Designing a minibinder against a Duganella response regulatory domain

The target is a response regulatory domain-containing protein from unclassified Duganella.

Target sequence: MHSATIAPFHKQQPKSVFIIDDNAMMRSMMRLGASEAELAVLGEAATAQAGLARCMQLSPDIVLLDLGLPDGDGLELLSQIKAHSPDAFIIVVSGHNDQSVVQSAVTRGAMGFIVKPFSIGSITDALVAARRRLAARQ

Starting binder sequence: MKKLSKFKFKSKEEEEEFEEFKKSFKKAYKKFKKGEKDGSHSVLEFPDDPTLRQYVAEYLEEEFKKLKQ

Computed backbone of the complex, before any changes:
Amino acid sequence: MHSATIAPFHKQQPKSVFIIDDNAMMRSMMRLGASEAELAVLGEAATAQAGLARCMQLSPDIVLLDLGLPDGDGLELLSQIKAHSPDAFIIVVSGHNDQSVVQSAVTRGAMGFIVKPFSIGSITDALVAARRRLAARQ
Amino acid sequence: MKKLSKFKFKSKEEEEEFEEFKKSFKKAYKKFKKGEKDGSHSVLEFPDDPTLRQYVAEYLEEEFKKLKQ
Repeated sequence: MHSATIAPFHKQQPKSVFIIDDNAMMRSMMRLGASEAELAVLGEAATAQAGLARCMQLSPDIVLLDLGLPDGDGLELLSQIKAHSPDAFIIVVSGHNDQSVVQSAVTRGAMGFIVKPFSIGSITDALVAARRRLAARQ
Repeated sequence: MKKLSKFKFKSKEEEEEFEEFKKSFKKAYKKFKKGEKDGSHSVLEFPDDPTLRQYVAEYLEEEFKKLKQ
């Protein structure tokens, strides 16, 4: 038995990701994970205000959204992005995994939750899964 | 009891799939809460299906109430 047959090569544009985190090291790890997941990084923002504006302009397929932003409530930003872009696949990233925070993320439309600290491997796997789930929506 | 009364199953098969999802998600969430120890469980995925998402939200709320004890 051969392993699962790989679908014919398809030259469509890669799915896109936008990164919102105020920590440069975290953004670097997220970029590396995105590159390994074969996603196009459309950009990054270090604040909630810039993140919202750029997501509205760029309409990314996937958003990595850190909750610990200096200028606002990351859960509220999640709601704002989903209101504008209902199809965006938003993965929340947080240093906290309290049940109330995780529950709020689900209720506001998140498709995944990553607790810090995380490895590049973990974020790569999460992004590969997101890419595949987006493709399956078609 | 606050059951998922909005969720009606058209077949035994659909009901069994829901029950399997509940077991799978509970296991995933427990590992996620412990994931700091080895980093392999730092990610929790949420389902696309609205019915399953409602269950997840209610389960997490119930777990939160238990931790306040």

All structures and effects on binding described here come from computation, not from measurement.

1. We begin with G39P, in a loop of the binder, and predicted affinity falls relative to the starting design. The glycine has no stable contact, whereas the proline rests against target F118. Elsewhere, binder F32 loses target F113, and binder F64 loses target S100. Proline restricts the backbone, which may cost more than its new contact is worth.

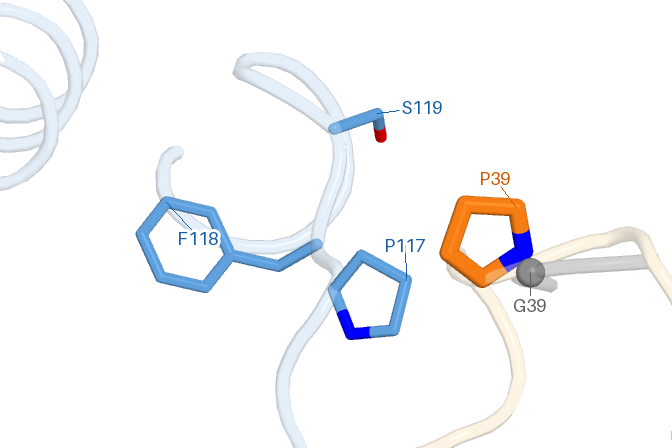
G39P beside target P117, F118 and S119, with the old side chain in gray, the new one in orange and target residues in blue. Throughout, dashed lines are the polar contacts of just the one model drawn; the discussion ignores those that don't recur across predictions.

2. The next mutant combines D48E in a loop with R53E in the second helix. Predicted affinity falls sharply, and no reliable bound arrangement emerges. In the starting design, D48 forms salt bridges with target R133 and R137, while R53 hydrogen-bonds to the backbone of target V106 and A110. Glutamate cannot donate those hydrogen bonds, a plausible cause, though the pair does not separate the swaps.

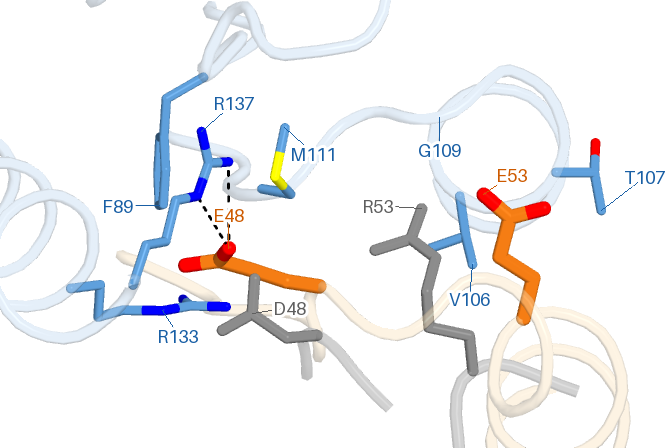
D48E and R53E, shown with target residues including V106, M111, R133 and R137.

3. F32Y adds a hydroxyl to a ring in the binder's first helix, and predicted affinity falls. Phenylalanine lies against target N97, F113 and V115; tyrosine keeps N97 and V115 but gives up F113. This partly hydrophobic patch seems to prefer a ring without a polar tip.

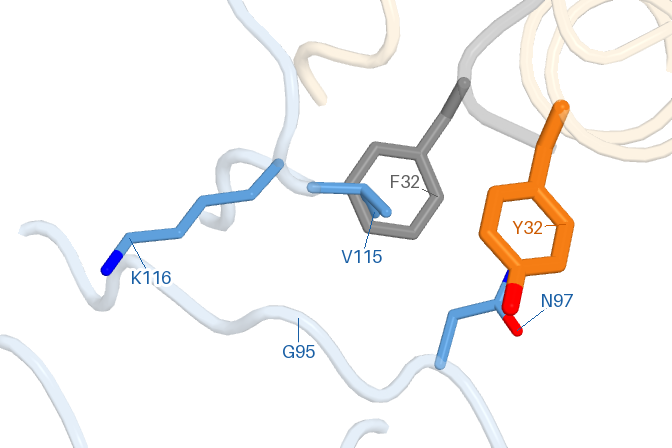
F32Y near target N97 and V115, with the old binder superposed on the new pose.

4. With R53I, in the second helix, predicted affinity falls a long way. The binder can no longer be placed with confidence. Isoleucine lacks both the reach of arginine, which lies along target G109, and its ability to hydrogen-bond to the target backbone. Since this swap comes alone, it suggests that those interactions help anchor the helix.

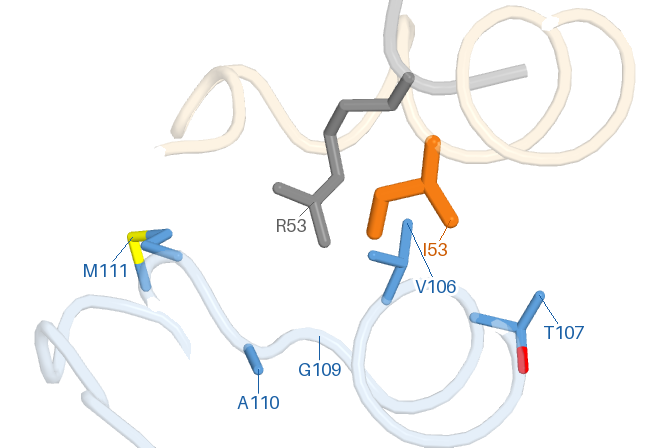
R53I with target V106, T107, G109, A110 and M111.

5. Back in the first helix, Y29L makes predicted affinity fall. The tyrosine leans on target Q99, but the smaller leucine finds no lasting partner. Binder F32 also parts from target F113 and V115, and binder V43 from target S122, so the ring may help seat the binder beyond its own contact.

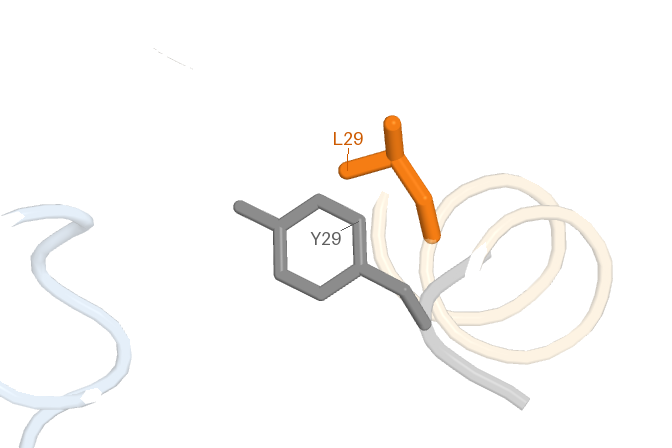
Y29L, with the old binder overlaid on the new pose and no target residue near enough to draw.

6. L60I, in the second helix, leaves predicted affinity about the same. Leucine touches target V102 and Q103, while isoleucine touches Q99 and Q103. A hydrophobic side chain of equal size apparently trades one neighbor for another at little cost. The starting sequence is still the best design so far.

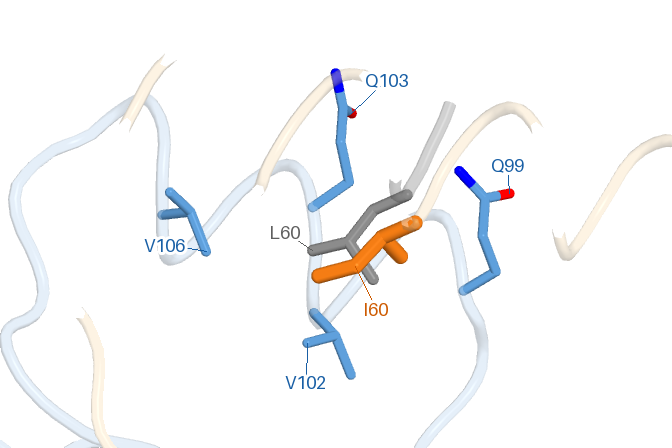
L60I among target Q99, V102, Q103 and V106.

7. Now we pair E45D, on the binder's strand, with F46Y in the following loop. Predicted affinity falls steeply, leaving no trustworthy pose to inspect. Before the swaps, E45 forms a salt bridge with target R133, and F46 nestles among target V102, V106 and A110 through F113. Aspartate may be too short for the bridge, and a hydroxyl may be unwelcome in that mostly nonpolar pocket; either could be responsible.

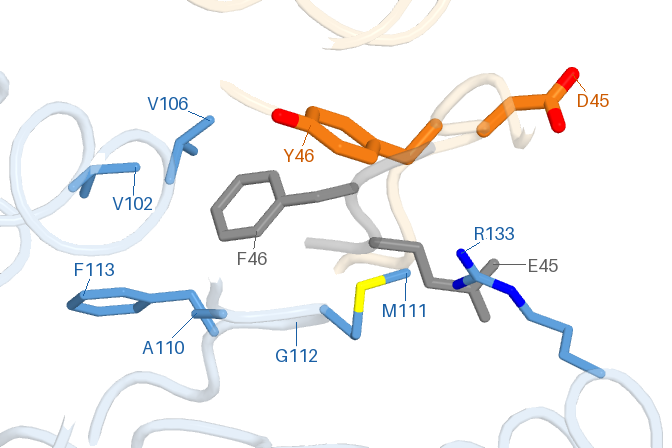
E45D and F46Y near target V102, V106, F113 and R133, with the mutant placed on the earlier design's pose.

8. F32R puts a positive charge in the first helix, and the fall in predicted affinity is large. Arginine retains target N97 but loses F113 and V115, and the salt bridge from binder E45 to target R133 disappears. Taken with F32Y, this suggests that the position needs a nonpolar surface, with charge tolerated even less than a hydroxyl.

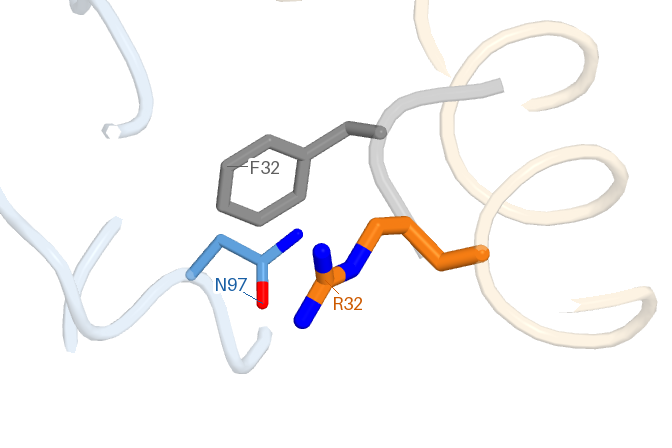
F32R beside target N97, with the old binder superposed on the new pose.

9. F64I replaces a ring in the second helix with a branched side chain, and predicted affinity rises. Isoleucine keeps the contacts with target Q99 and S100 and adds Q103. Its more compact shape probably fits better against this target helix. We carry F64I forward in the best design so far.

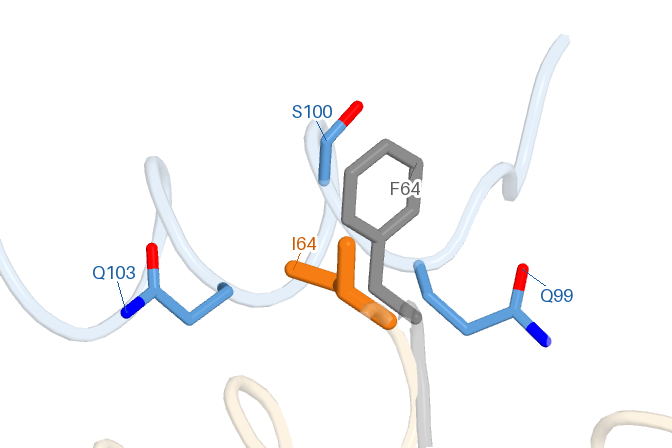
F64I against target Q99, S100 and Q103.

10. On that background come two loop swaps, S40D and D48E. Predicted affinity falls sharply. Serine has no steady partner and D40 only grazes target S122, while E48 keeps the aspartate's contacts with target M111, R133 and R137. Despite some new packing elsewhere, binder K33 loses its hydrogen bonds to target N97, and binder F32 loses target F113. The longer acid may hold its salt bridges by shifting the binder, but neither swap is tested alone.

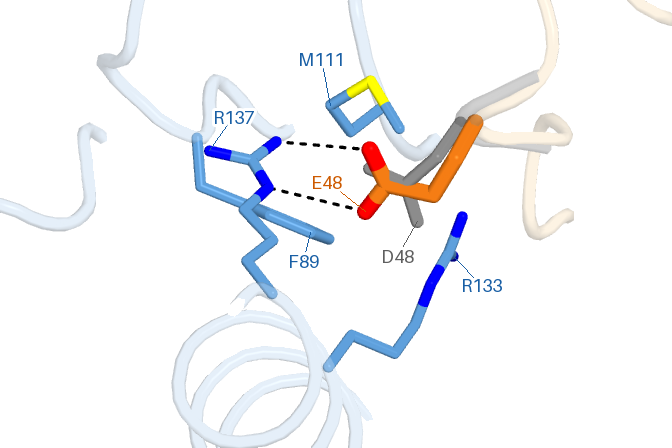
D48E with target F89, M111, R133 and R137.

11. K6Q removes a charge from a loop near the binder's N-terminus, and predicted affinity falls. Neither side chain has a stable contact with the target. The first helix changes its contacts nonetheless: binder F25 gains target Q99 and V102, while binder F32 leaves target F113 and V115. The contacts do not explain how this swap has that effect.

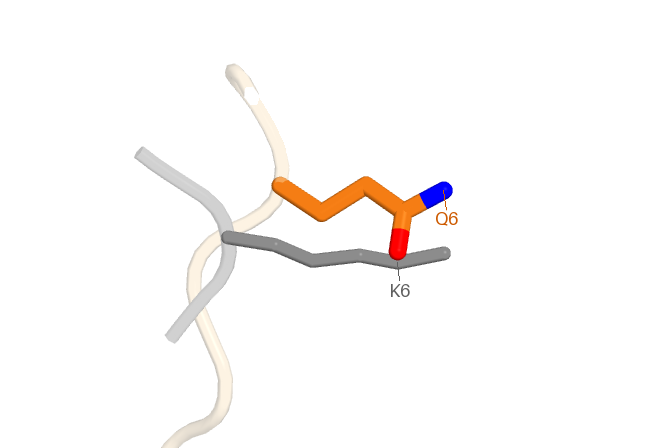
K6Q, with the old binder overlaid on the new pose and no target residue within drawing range.

12. This mutant changes both helices, with Y29E in the first and A57I in the second. Its predicted affinity falls. Isoleucine settles against target V106 and T107, where alanine only brushes Q103 and T107, but glutamate scarcely reaches the tyrosine's partner, target Q99. Binder F32 again loses target F113, and binder K33 its hydrogen bonds to target N97. Given Y29L, losing the ring is the likelier cause.

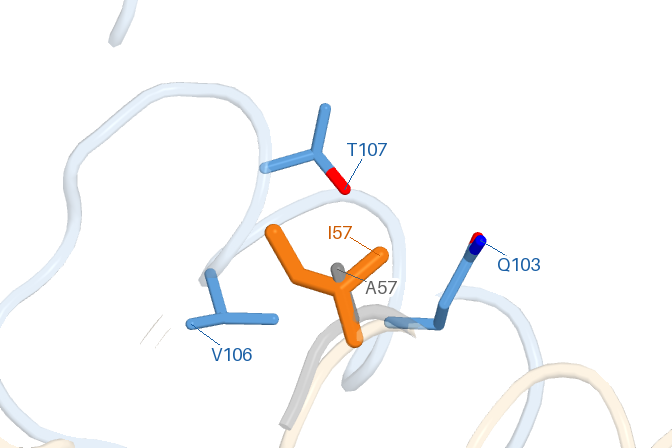
A57I beside target Q103, V106 and T107.

13. K37Y places an aromatic ring in the loop after the first helix, and predicted affinity falls heavily. Unlike the lysine, tyrosine engages target P117, and the backbone of binder G39 gains a hydrogen bond to target S122. However, binder F32 leaves target F113 and V115, and binder K33 releases the backbone of target N97. The loop's new contacts may pull the helix out of place.

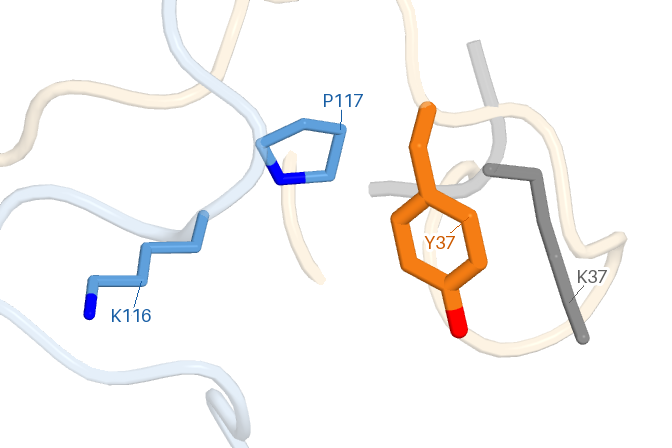
K37Y next to target K116 and P117.

14. In the same loop, G39P and S40D together bring a large fall in predicted affinity. Neither original residue has a stable partner. Now P39 meets target F118 and S119, its backbone hydrogen-bonding to target S122, and D40 hydrogen-bonds to target S119. Yet binder F32 loses target F113, and binder K33 its bonds to target N97. Once more, gains in the loop seem unable to repay losses at the first helix.

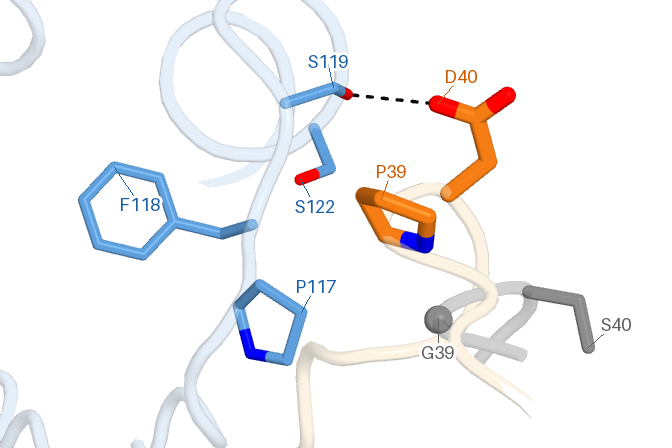
G39P and S40D with target P117, F118, S119 and S122.

15. F46W enlarges the ring just past the binder's strand. Predicted affinity falls steeply. Tryptophan stays in the pocket and adds a hydrogen bond to the backbone of target A110, but loses target V102 and the backbone pairing with M111. Binder R53 also loses its hold on target V106, G109 and A110. The bigger ring appears to crowd out the arginine, whose importance R53I has already suggested.

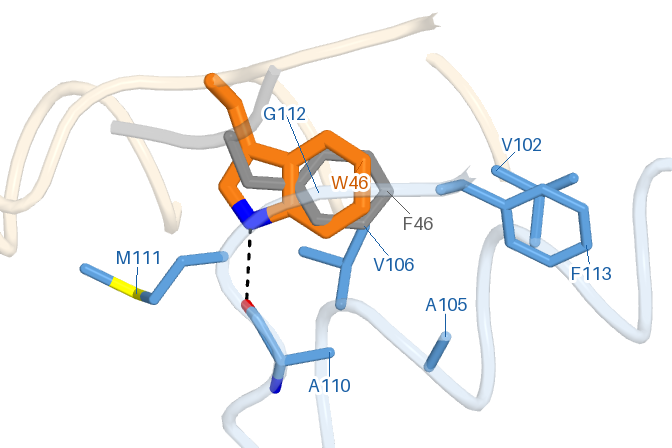
F46W among target residues including V102, V106, A110, M111 and F113.

16. With L44A on the strand and I64K in the second helix, predicted affinity falls far, and the binder's position becomes uncertain. L44 pairs with target F113 through its backbone, which alanine could also do, although a smaller side chain may support the strand less well. Lysine introduces a charge where I64 fits against target Q99, S100 and Q103. We cannot tell which swap matters more.

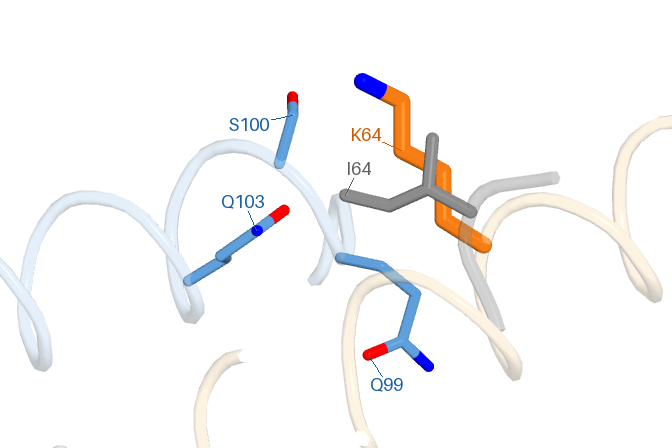
I64K with target Q99, S100 and Q103.

17. E61Q turns an acid in the second helix into an amide, and predicted affinity is essentially unchanged. Glutamate makes only glancing contact with target Q103, whereas glutamine hydrogen-bonds to it. Such a bond may be worth little when water offers a similar one. The swap is not kept.

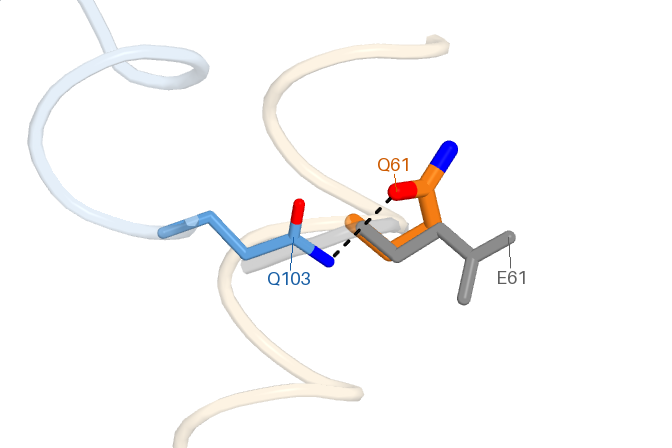
E61Q beside target Q103.

18. Next, S40D in the loop comes with L67E in the second helix. Predicted affinity rises, making this the best design so far, and both swaps are kept. D40 hydrogen-bonds to target S122, where serine has no lasting contact, and E67 replaces leucine's packing against target Q99 with a hydrogen bond. The first helix gains too: binder Y29 hydrogen-bonds to target Q99, binder K33 rests against it, and the backbone of binder F32 bonds to target N97. These polar contacts may reinforce one another, but no mutant isolates either swap.

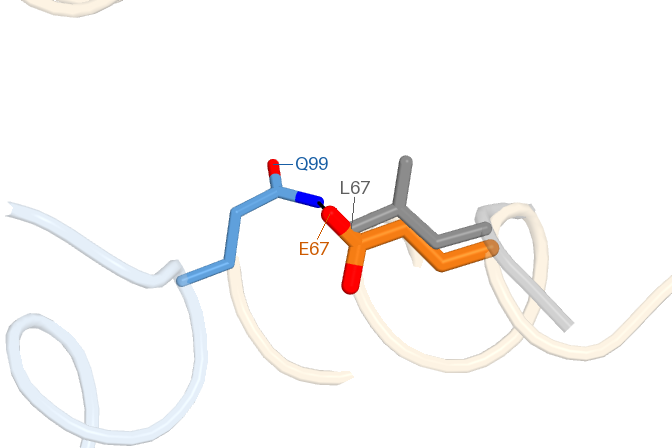
L67E beside target Q99.

19. E45N on the strand is combined with L60I in the second helix, and predicted affinity falls sharply. Neutral asparagine cannot keep the salt bridge and hardly reaches target R133. I60 retains target V102 and Q103 and adds Q99, while binder Y29 and F32 lose their recently gained hydrogen bonds. Because L60I alone makes little difference in the starting design, suspicion rests on E45N, although the background now differs.

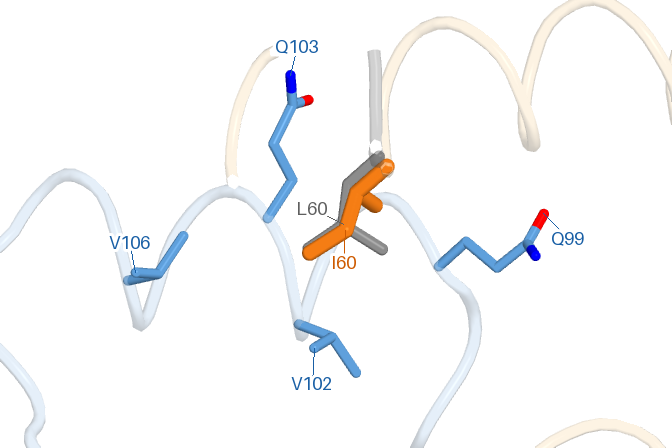
L60I with target Q99, V102, Q103 and V106.

The best design overall is mutant 18, which carries S40D, F64I and L67E. Its predicted affinity is far above that of the starting design, and its interface is modelled with confidence.

Final binder sequence: MKKLSKFKFKSKEEEEEFEEFKKSFKKAYKKFKKGEKDGDHSVLEFPDDPTLRQYVAEYLEEEIKKEKQ

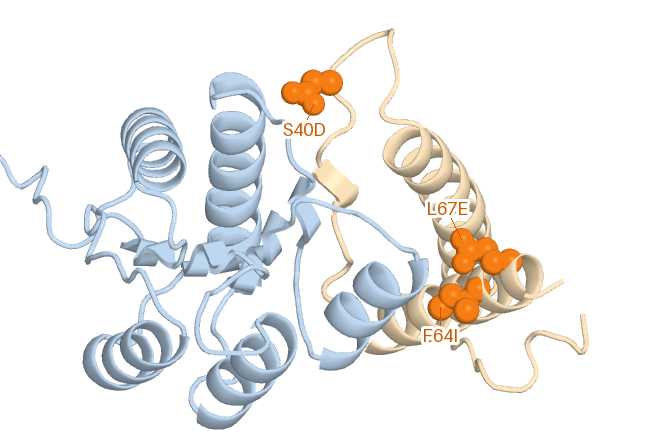
The whole final complex, with the target in pale blue, the binder in pale orange and the side chains from S40D, F64I and L67E as orange spheres.

So what does this target want from a binder? The predictions favor backbone pairing from binder S42, L44 and F46 to target V115, F113 and M111, with a phenylalanine at binder position 46 filling the pocket by target V102 and V106. Around that center, they favor an arginine at binder position 53 to hydrogen-bond to the target backbone, and acids facing target R133 and R137. Glutamate at 45 and aspartate at 48 are the safest choices, though both are only ever changed alongside another swap.

In the binder's first helix, the predictions favor tyrosine at 29 against target Q99, phenylalanine at 32 against target F113 and V115, and K33 bonded to target N97. In the second, they favor medium-sized aliphatic side chains: leucine or isoleucine at 60, and isoleucine at 64. Acids at binder positions 40 and 67, introduced together, suit target S122 and Q99.

The predictions argue against enlarging the ring at binder position 46, adding polarity at 32, or removing the ring at 29 or the arginine at 53. They also disfavor proline at 39 and tyrosine at 37, whose new loop contacts come with a looser fit of the first helix. An added contact is most promising when the rest of the interface stays in place.